# Designing a nanobody against a tetracyclin repressor-like protein

The target is the tetracyclin repressor-like C-terminal domain-containing protein from Cellulomonas uda.

Target sequence: MTRARLDVASVTAWWRVFLTKPGHVDQLDAIGGPRRAHRLADQIRVVAVNAEGPTAATQLRAAGEALLVSAWLRATRRGAPGGAPTPPVGFDVAVTALAGLYLIDEAFRLIAEGSTRDTS

Starting nanobody, numbered sequentially along its chain: EVQLQASGGGLVQAGGSLRLSCAASGRTSRIFTMAWFRQAPGKEREFVTAIRWRIGIASYTDSVKGRFTISRDNAKNTVYLEMNSLKPEDTAVYYCATATTGFLGFKYSEGDMDYWGQGTQVTVSS

Folding the sequences together gives this model.
């Protein structure tokens, strides 16, 4: 990934690939990752939304995206120019990324609940 | 009120493949997770796989890892279960289910699910 690829969509896709690998899911589970990620997401949700700003969904999405980018930056080991290694990822860093995804999921839920239309 | 319709079951030989579908309708905006469970004769219903509806993260029980793949089609409110390298031990009634709560582990029990579809029979002959 080059400097031009630090967009949120590419980082999010990278984390989704990482988090869908069976061995990685099991290792996250072993350290209590989902519960830890949920606690972190709750802490951030409480401070990330204010009444003066955009919708709660917009603010939660922005907070979640910031966590994904921060986690991705920590996960990548300062890729060497010309031969950037595959990023090694400690599972504590993956907890931060999972928290980011939880905040984005909550944002999408709020958008869906704000709609007056359900599929039927 | 989410309605789920599972389909695609059948009889296959060991080593064969099947694709199950679960179509969701009703208040689908409330879905956080779609899951597949299965129940073999004389056994309790067990978790097989789940996918987070919007963010696409999937999980699997150990016995199906590498053989089963769950996927979603957001446009059709449908999830699929591709079952490959089927074994006689996979014989069961397969149920799809949804969780509408936000608590998020990777694996689920029956009590975590809010809505259930009718089952579809999968039979794997030796």
């Amino acid at each position: 990934m080059t400097r031009a690829r630090l967009d949120v969509a590419s980082v999010t896709a990278w984390w989704r690939v990482f988090l869908t690998k069976p061995g990685h899911v099991d290792q996250l589970d072993a350290i209590g990752g989902p519960r830890r990620a949920h606690r972190l997401a709750d802490q951030i949700r409480v401070v990330a939304v204010n009444a003066e700003g955009p919708t709660a969904a917009t603010q939660l999405r922005a907070a979640g995206e910031a966590l994904l980018v921060s986690a991705w930056l920590r996960a990548t080991r300062r890729g060497a120019p010309g031969g950037a290694p595959t990023p090694p990822v400690g599972f504590d860093v993956a907890v931060t990324a999972l928290a980011g995804l939880y905040l984005i999921d909550e944002a999408f839920r709020l958008i869906a609940e704000g709609s007056t239309r359900d599929t039927s | 009120e989410v309605q789920l319709q599972a389909s695609g079951g059948g009889l296959v030989q060991a080593g064969g493949s099947l694709r199950l579908s679960c179509a969701a309708s009703g208040r689908t905006s409330r879905i956080f997770t779609m899951a597949w469970f299965r129940q073999a004769p004389g056994k309790e219903r067990e978790f097989v796989t789940a996918i987070r509806w919007r963010i696409g993260i999937a999980s699997y029980t150990d016995s199906v890892k590498g053989r089963f793949t769950i996927s979603r089609d957001n446009a059709k409110n449908t999830v699929y279960l591709e079952m490959n390298s089927l074994k006689p031990e996979d014989t069961a009634v397969y149920y799809c289910a949804t969780a509408t709560t936000g608590f998020l582990g990777f694996k689920y029990s029956e009590g975590d699910m809010d809505y259930w579809g009718q089952g579809t029979q999968v039979t794997v002959s030796s």

Every structure here is a prediction, and every binding outcome is inferred from those predictions rather than measured.

1. What does F106→G in CDR3 do to the starting nanobody, the first template? The replacement is predicted to destabilize the complex. The phenylalanine ring rests against target V25, L28, P34 and L98, and with glycine the binder cannot be placed reliably. Having no side chain, glycine probably leaves this hydrophobic patch uncovered. The template keeps F106.

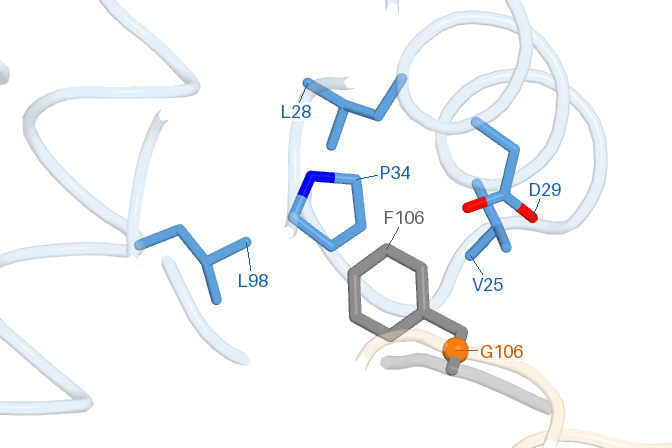
F106→G beside target V25, L28, P34 and L98, with the old side chain gray, the new residue orange and the target's residues blue. Only one of the repeated predictions is pictured each time, with dashes for its possible hydrogen bonds; the text follows the consensus of the predictions, so the two can differ.

2. How does I55→N/L104→P, spanning CDR2 and CDR3, fare? This variant is less likely to bind, by the model, and is dropped. In the template, I55 lies against target D105 and makes a backbone hydrogen bond to target R16, while L104 meets target Y102 through packing and a backbone hydrogen bond. The variant has no dependable pose. Asparagine adds polarity and proline restricts the backbone, and either could be responsible.

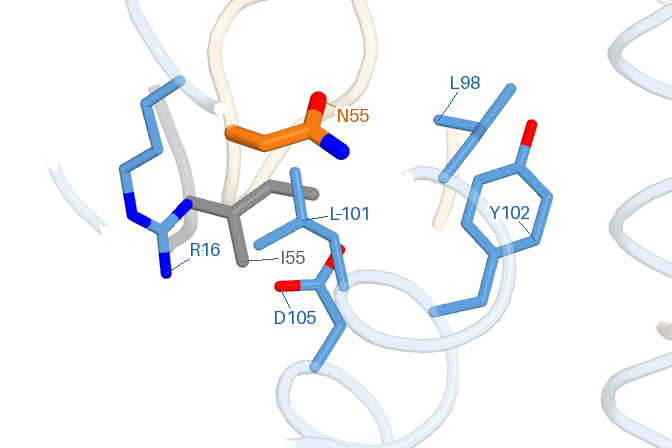
I55→N near target R16, L101, Y102 and D105.

3. What follows from F32→W/F103→R, in CDR1 and CDR3? The predicted stability of the complex is essentially unchanged, so the template stays. The larger W32 keeps the contacts with target D105 and R109 and also reaches E106. F103 only grazes target R35, and R103 finds no lasting partner. Both replacements may matter little, or their effects may cancel.

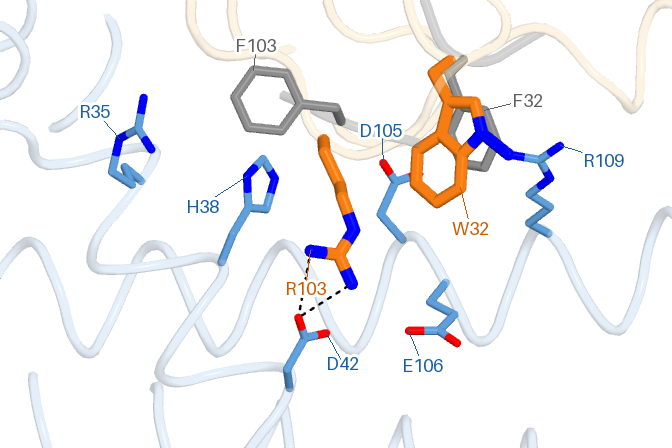
F32→W/F103→R with target R35, H38, D105, E106 and R109.

4. Does I57→V in CDR2 make a difference? Yes, it is predicted to destabilize the complex, and I57 stays. Isoleucine touches target L19, whereas the valine variant has no well-defined placement. Valine is also branched and hydrophobic but has one carbon fewer, which suggests that reach matters here.

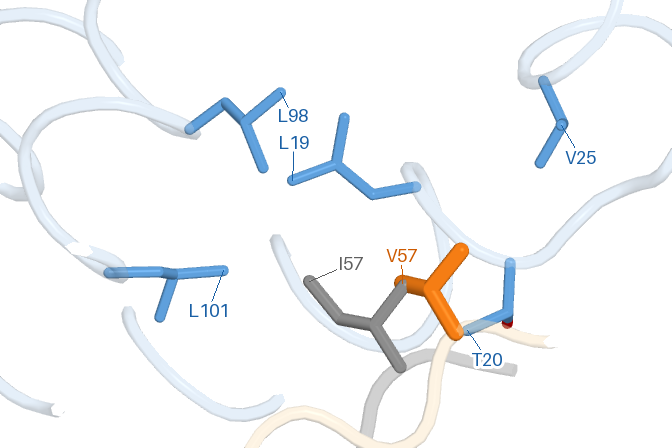
I57→V near target L19, V25 and L101.

5. What is the effect of G26→Y/R54→E, in CDR1 and CDR2? By the model, the binder becomes less likely to bind, and neither replacement is kept. Binder G26 has no regular partner, while R54 lies against target F108 and R109. The variant's pose is uncertain. Glutamate may be repelled by the nearby target D105, though losing a flexible glycine could also disturb CDR1.

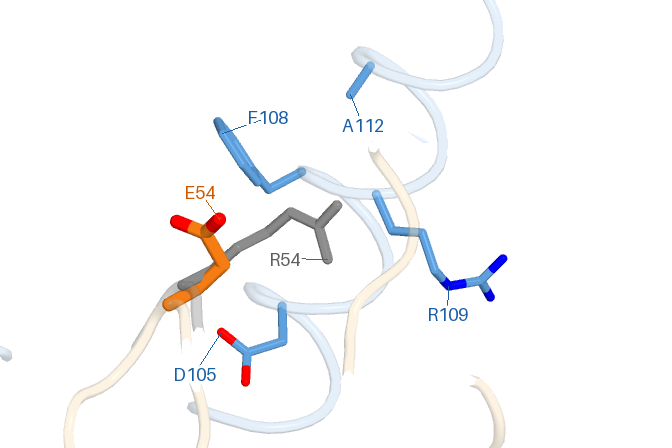
R54→E beside target D105, F108 and R109.

6. How does the complex respond to G105→R in CDR3? The replacement is predicted to stabilize it, and this variant becomes the template. Arginine, like the glycine before it, only brushes target P34, but the neighboring binder L104 gains a contact with target L98. The benefit may be indirect, with a less flexible residue helping to position the loop.

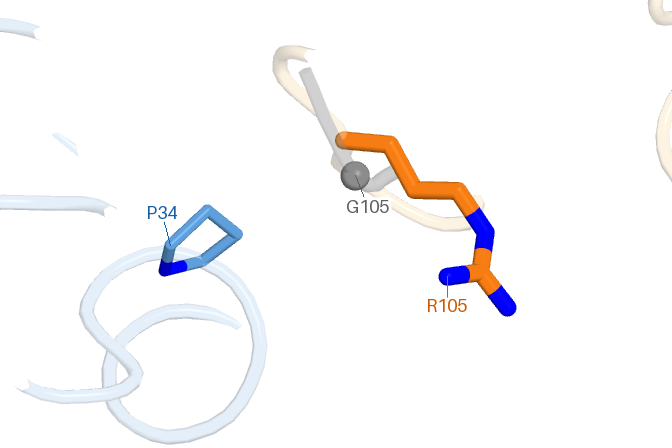
G105→R next to target P34.

7. What happens with G56→T/F106→W, in CDR2 and CDR3? The variant is far less likely to bind, by the model, and is discarded. G56 makes no consistent contact, and F106 sits among target V25, L28, P34 and L98. No trustworthy pose emerges after the change. Tryptophan may be too bulky for that site, or threonine may resist a turn that glycine allows.

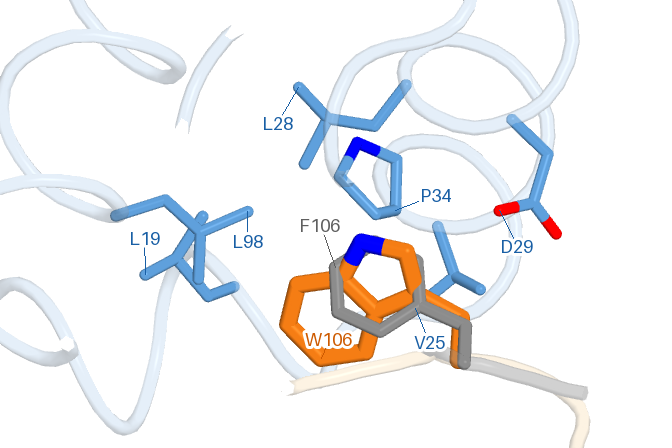
F106→W among target V25, L28, P34 and L98.

8. How does F103→H in CDR3 compare with the template? It is predicted to destabilize the complex, so the template is unchanged. F103 now leans on target H38, and with histidine the binder's position is unresolved. A smaller, more polar ring may be a poor substitute for that packing in the loop as it stands.

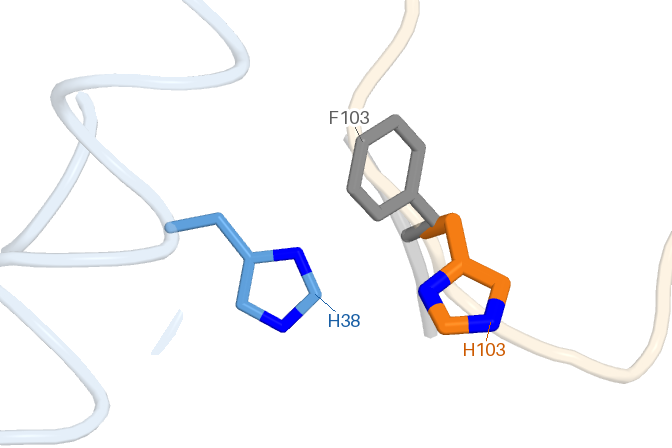
F103→H beside target H38, with the variant laid onto the template's pose.

9. And what of F103→H/L104→P, side by side in CDR3? This variant is far more likely to bind, by the model, and takes over as the template. H103 gives up the contact with target H38 and has no steady partner. Where L104 touches target P34 and L98, P104 lies against R35 and H38. In CDR2, R52 gains packing with target Y102 and R54 gains packing and a salt bridge with target D105, although I57 loses target L101. Binder D62 also no longer sits near the like-charged target D26. Since histidine alone is unfavorable, proline makes the difference in this setting, perhaps by fixing the loop in a suitable shape. Its appearance in variant 2 shows that it does not guarantee a gain.

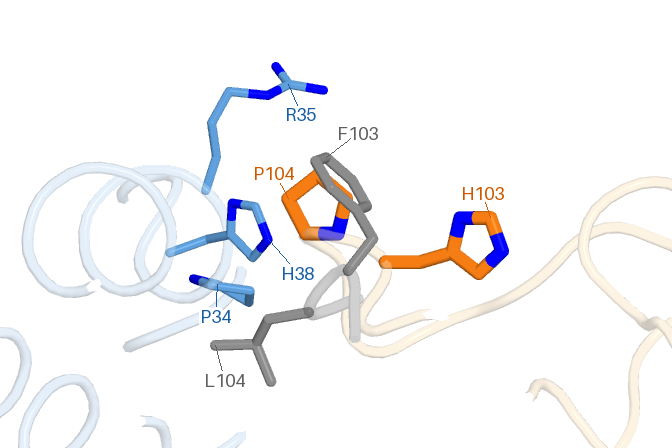
F103→H/L104→P with target P34, R35 and H38, the old binder laid onto the new pose.

10. What does the charge reversal R52→D in CDR2 bring? It is predicted to stabilize the complex and is carried into the template. The salt bridge from R52 to target D105 goes, but D52 still packs against target Y102 and adds a hydrogen bond to it. The binder shifts, bringing R54 onto Y102 as well. There are apparent costs: binder R27 loses its salt bridge to target E113, F32 leaves target D105 and R109, and R54 and D62 approach the like charges of target R109 and D26, respectively. A better fit around the tyrosine plausibly outweighs them.

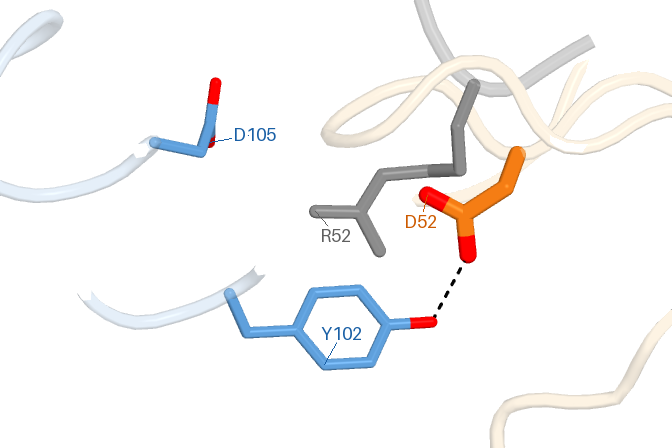
R52→D beside target Y102 and D105.

11. Where does D52→S/I57→F, both in CDR2, leave the binder? It is much less likely to bind, by the model, and the template stands. S52 loses the hydrogen bond and packing with target Y102, while F57 meets target T20 and L98 instead of L19 and V25. As the binder moves, R54 trades target Y102 for F108, H103 trades target R35 for H38, and S29 reaches target A112. These new contacts apparently fail to make up for the old ones, though neither replacement can be singled out.

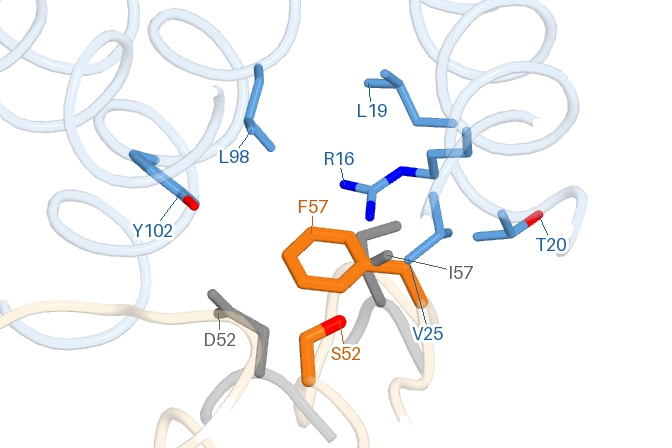
D52→S/I57→F with target L19, T20, V25, L98 and Y102.

12. What comes of I57→S in CDR2? The replacement is predicted to destabilize the complex greatly and is not kept. I57 covers target L19 and V25, and the serine variant has no credible pose. A short polar side chain is ill suited to those nonpolar partners. Together with the valine result, this suggests a need for enough hydrophobic bulk.

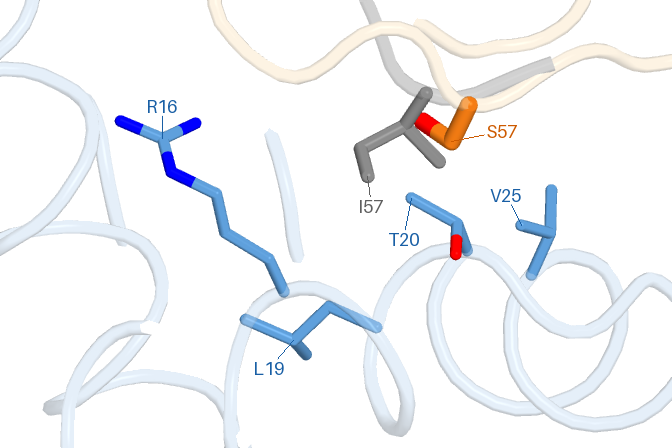
I57→S near target L19, T20 and V25.

13. How does I55→T/F106→L, in CDR2 and CDR3, turn out? Binding is far less likely, by the model, so both original residues stay. I55 rests on target L101 and Y102, with a backbone hydrogen bond to R16. F106 contacts target V25, L28, D29, P34 and L98, with a backbone hydrogen bond to D29. The variant cannot be positioned with confidence. Both replacements shrink a hydrophobic side chain, so either could loosen the packing.

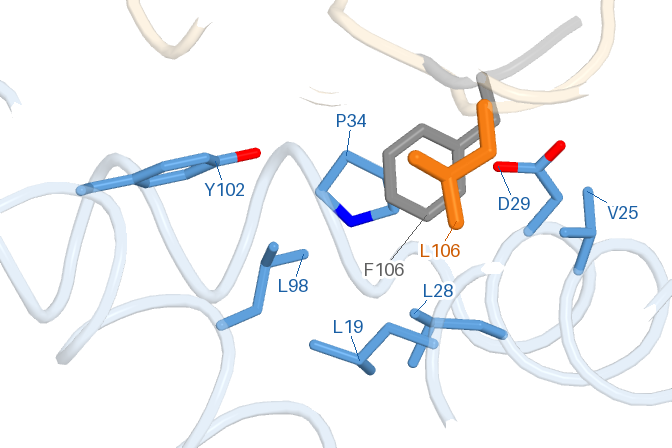
F106→L among target V25, L28, D29, P34 and L98.

14. What is the result of R54→T/S59→N in CDR2? The pair is predicted to destabilize the complex severely and is set aside. R54 runs along target Y102 and D105 and forms a salt bridge with E106, despite the nearby R109. S59 only skims target V25. No reliable pose remains. Threonine lacks arginine's length and charge, a plausible cause, but N59 may contribute.

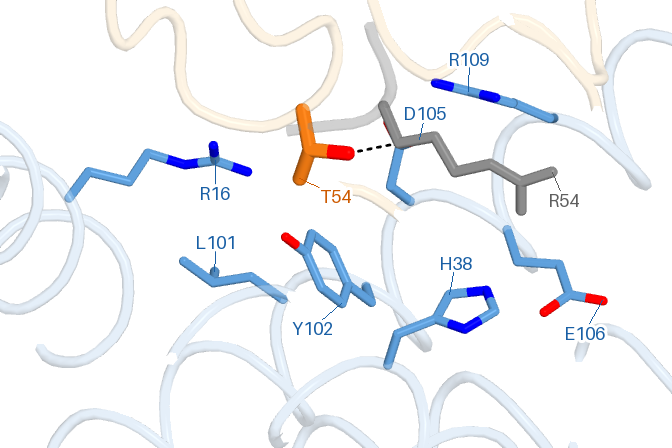
R54→T near target Y102, D105, E106 and R109.

15. What about R54→Y/H103→F, in CDR2 and CDR3? By the model, this variant is much less likely to bind, and the template holds. Y54 touches target D105 and R109 but lacks arginine's salt bridge to E106 and its contact with Y102. F103 still lies against target R35, without the hydrogen bond that H103 makes to it in the current template. Each site loses a polar interaction, which suggests that aromatic packing is not enough at one or both.

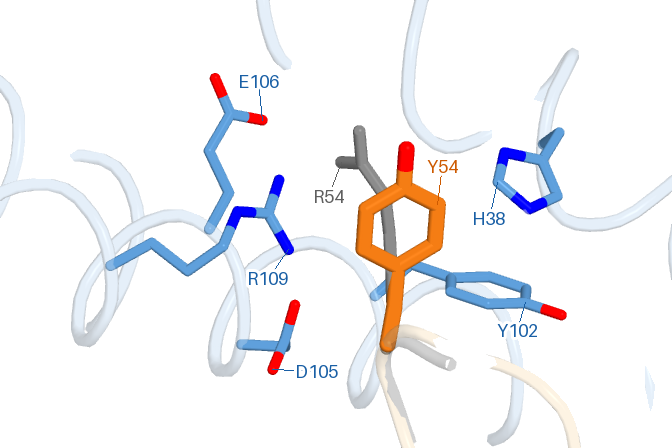
R54→Y beside target Y102, D105, E106 and R109.

16. Does the hydroxyl added by F106→Y in CDR3 matter? It does: the replacement is predicted to destabilize the complex sharply, and F106 is retained. Tyrosine keeps the contacts with target V25, L28, D29 and P34, including the backbone hydrogen bond to D29, but loses L98, and the binder shifts. The hydroxyl probably adds length and polarity where this hydrophobic site accommodates them poorly.

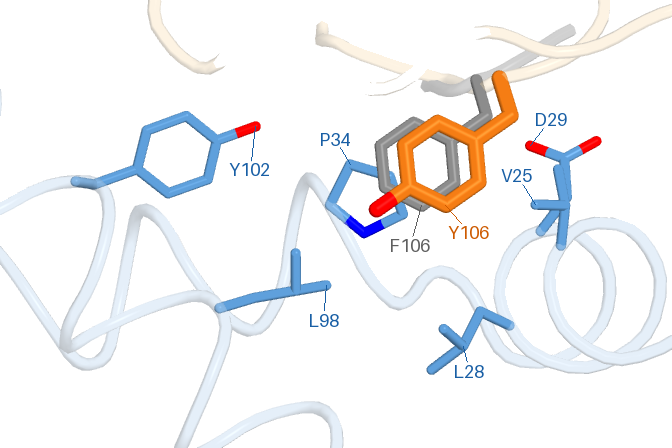
F106→Y among target V25, L28, D29, P34 and L98.

17. How does S29→Y in CDR1 affect the binder? It becomes far less likely to bind, by the model, and S29 stays. Serine makes glancing contact with target R109, tyrosine has no stable partner, and binder R54 loses its packing against target Y102. These modest contact changes do not fully explain so large an effect.

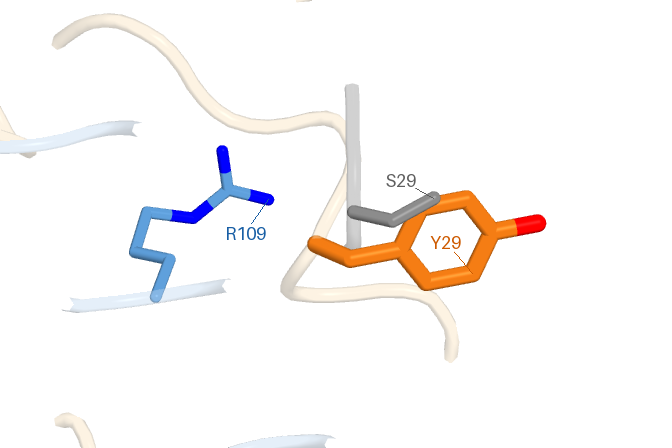
S29→Y near target R109.

The best design overall is variant 10, which carries R52→D/F103→H/L104→P/G105→R. By the model, it is far more likely to bind than the starting nanobody, and its interface is predicted with confidence.

Final sequence: EVQLQASGGGLVQAGGSLRLSCAASGRTSRIFTMAWFRQAPGKEREFVTAIDWRIGIASYTDSVKGRFTISRDNAKNTVYLEMNSLKPEDTAVYYCATATTGHPRFKYSEGDMDYWGQGTQVTVSS

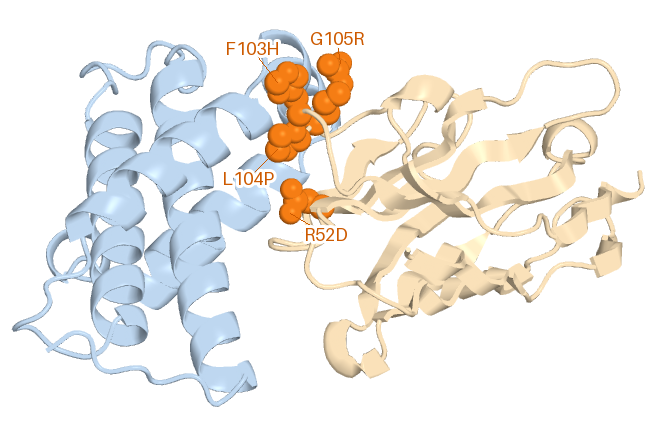
The whole final complex, with the target pale blue, the binder pale orange and the side chains that differ from the start as orange spheres.

On this helical face of the target, the predictions favor hydrophobic anchors from CDR2 and CDR3, bordered by polar contacts. Binder position 106 suits phenylalanine, which fits among target V25, L28, P34 and L98. Position 57 suits isoleucine, against target L19 and V25. I55 covers target L101 and Y102, although its replacements are tested only in pairs.

Around target Y102, the predictions favor a short hydrogen-bonding aspartate at binder position 52 and, on evidence from paired replacements, a long, positive arginine at 54 that reaches target E106. In CDR3 they favor histidine at 103 together with proline at 104: H103 hydrogen-bonds to target R35, while P104 rests against target P34 and H38 and shares a backbone hydrogen bond with R35. Arginine is preferred to glycine at binder position 105 despite little direct contact. Binder K65 and K107, never varied, supply salt bridges to target D26.

The predictions argue against removing or hydroxylating the ring at binder position 106, shortening the side chain at 57, placing tyrosine at 29, and introducing H103 without P104. Every variant that gives up R54 or I55 is also predicted to be less likely to bind.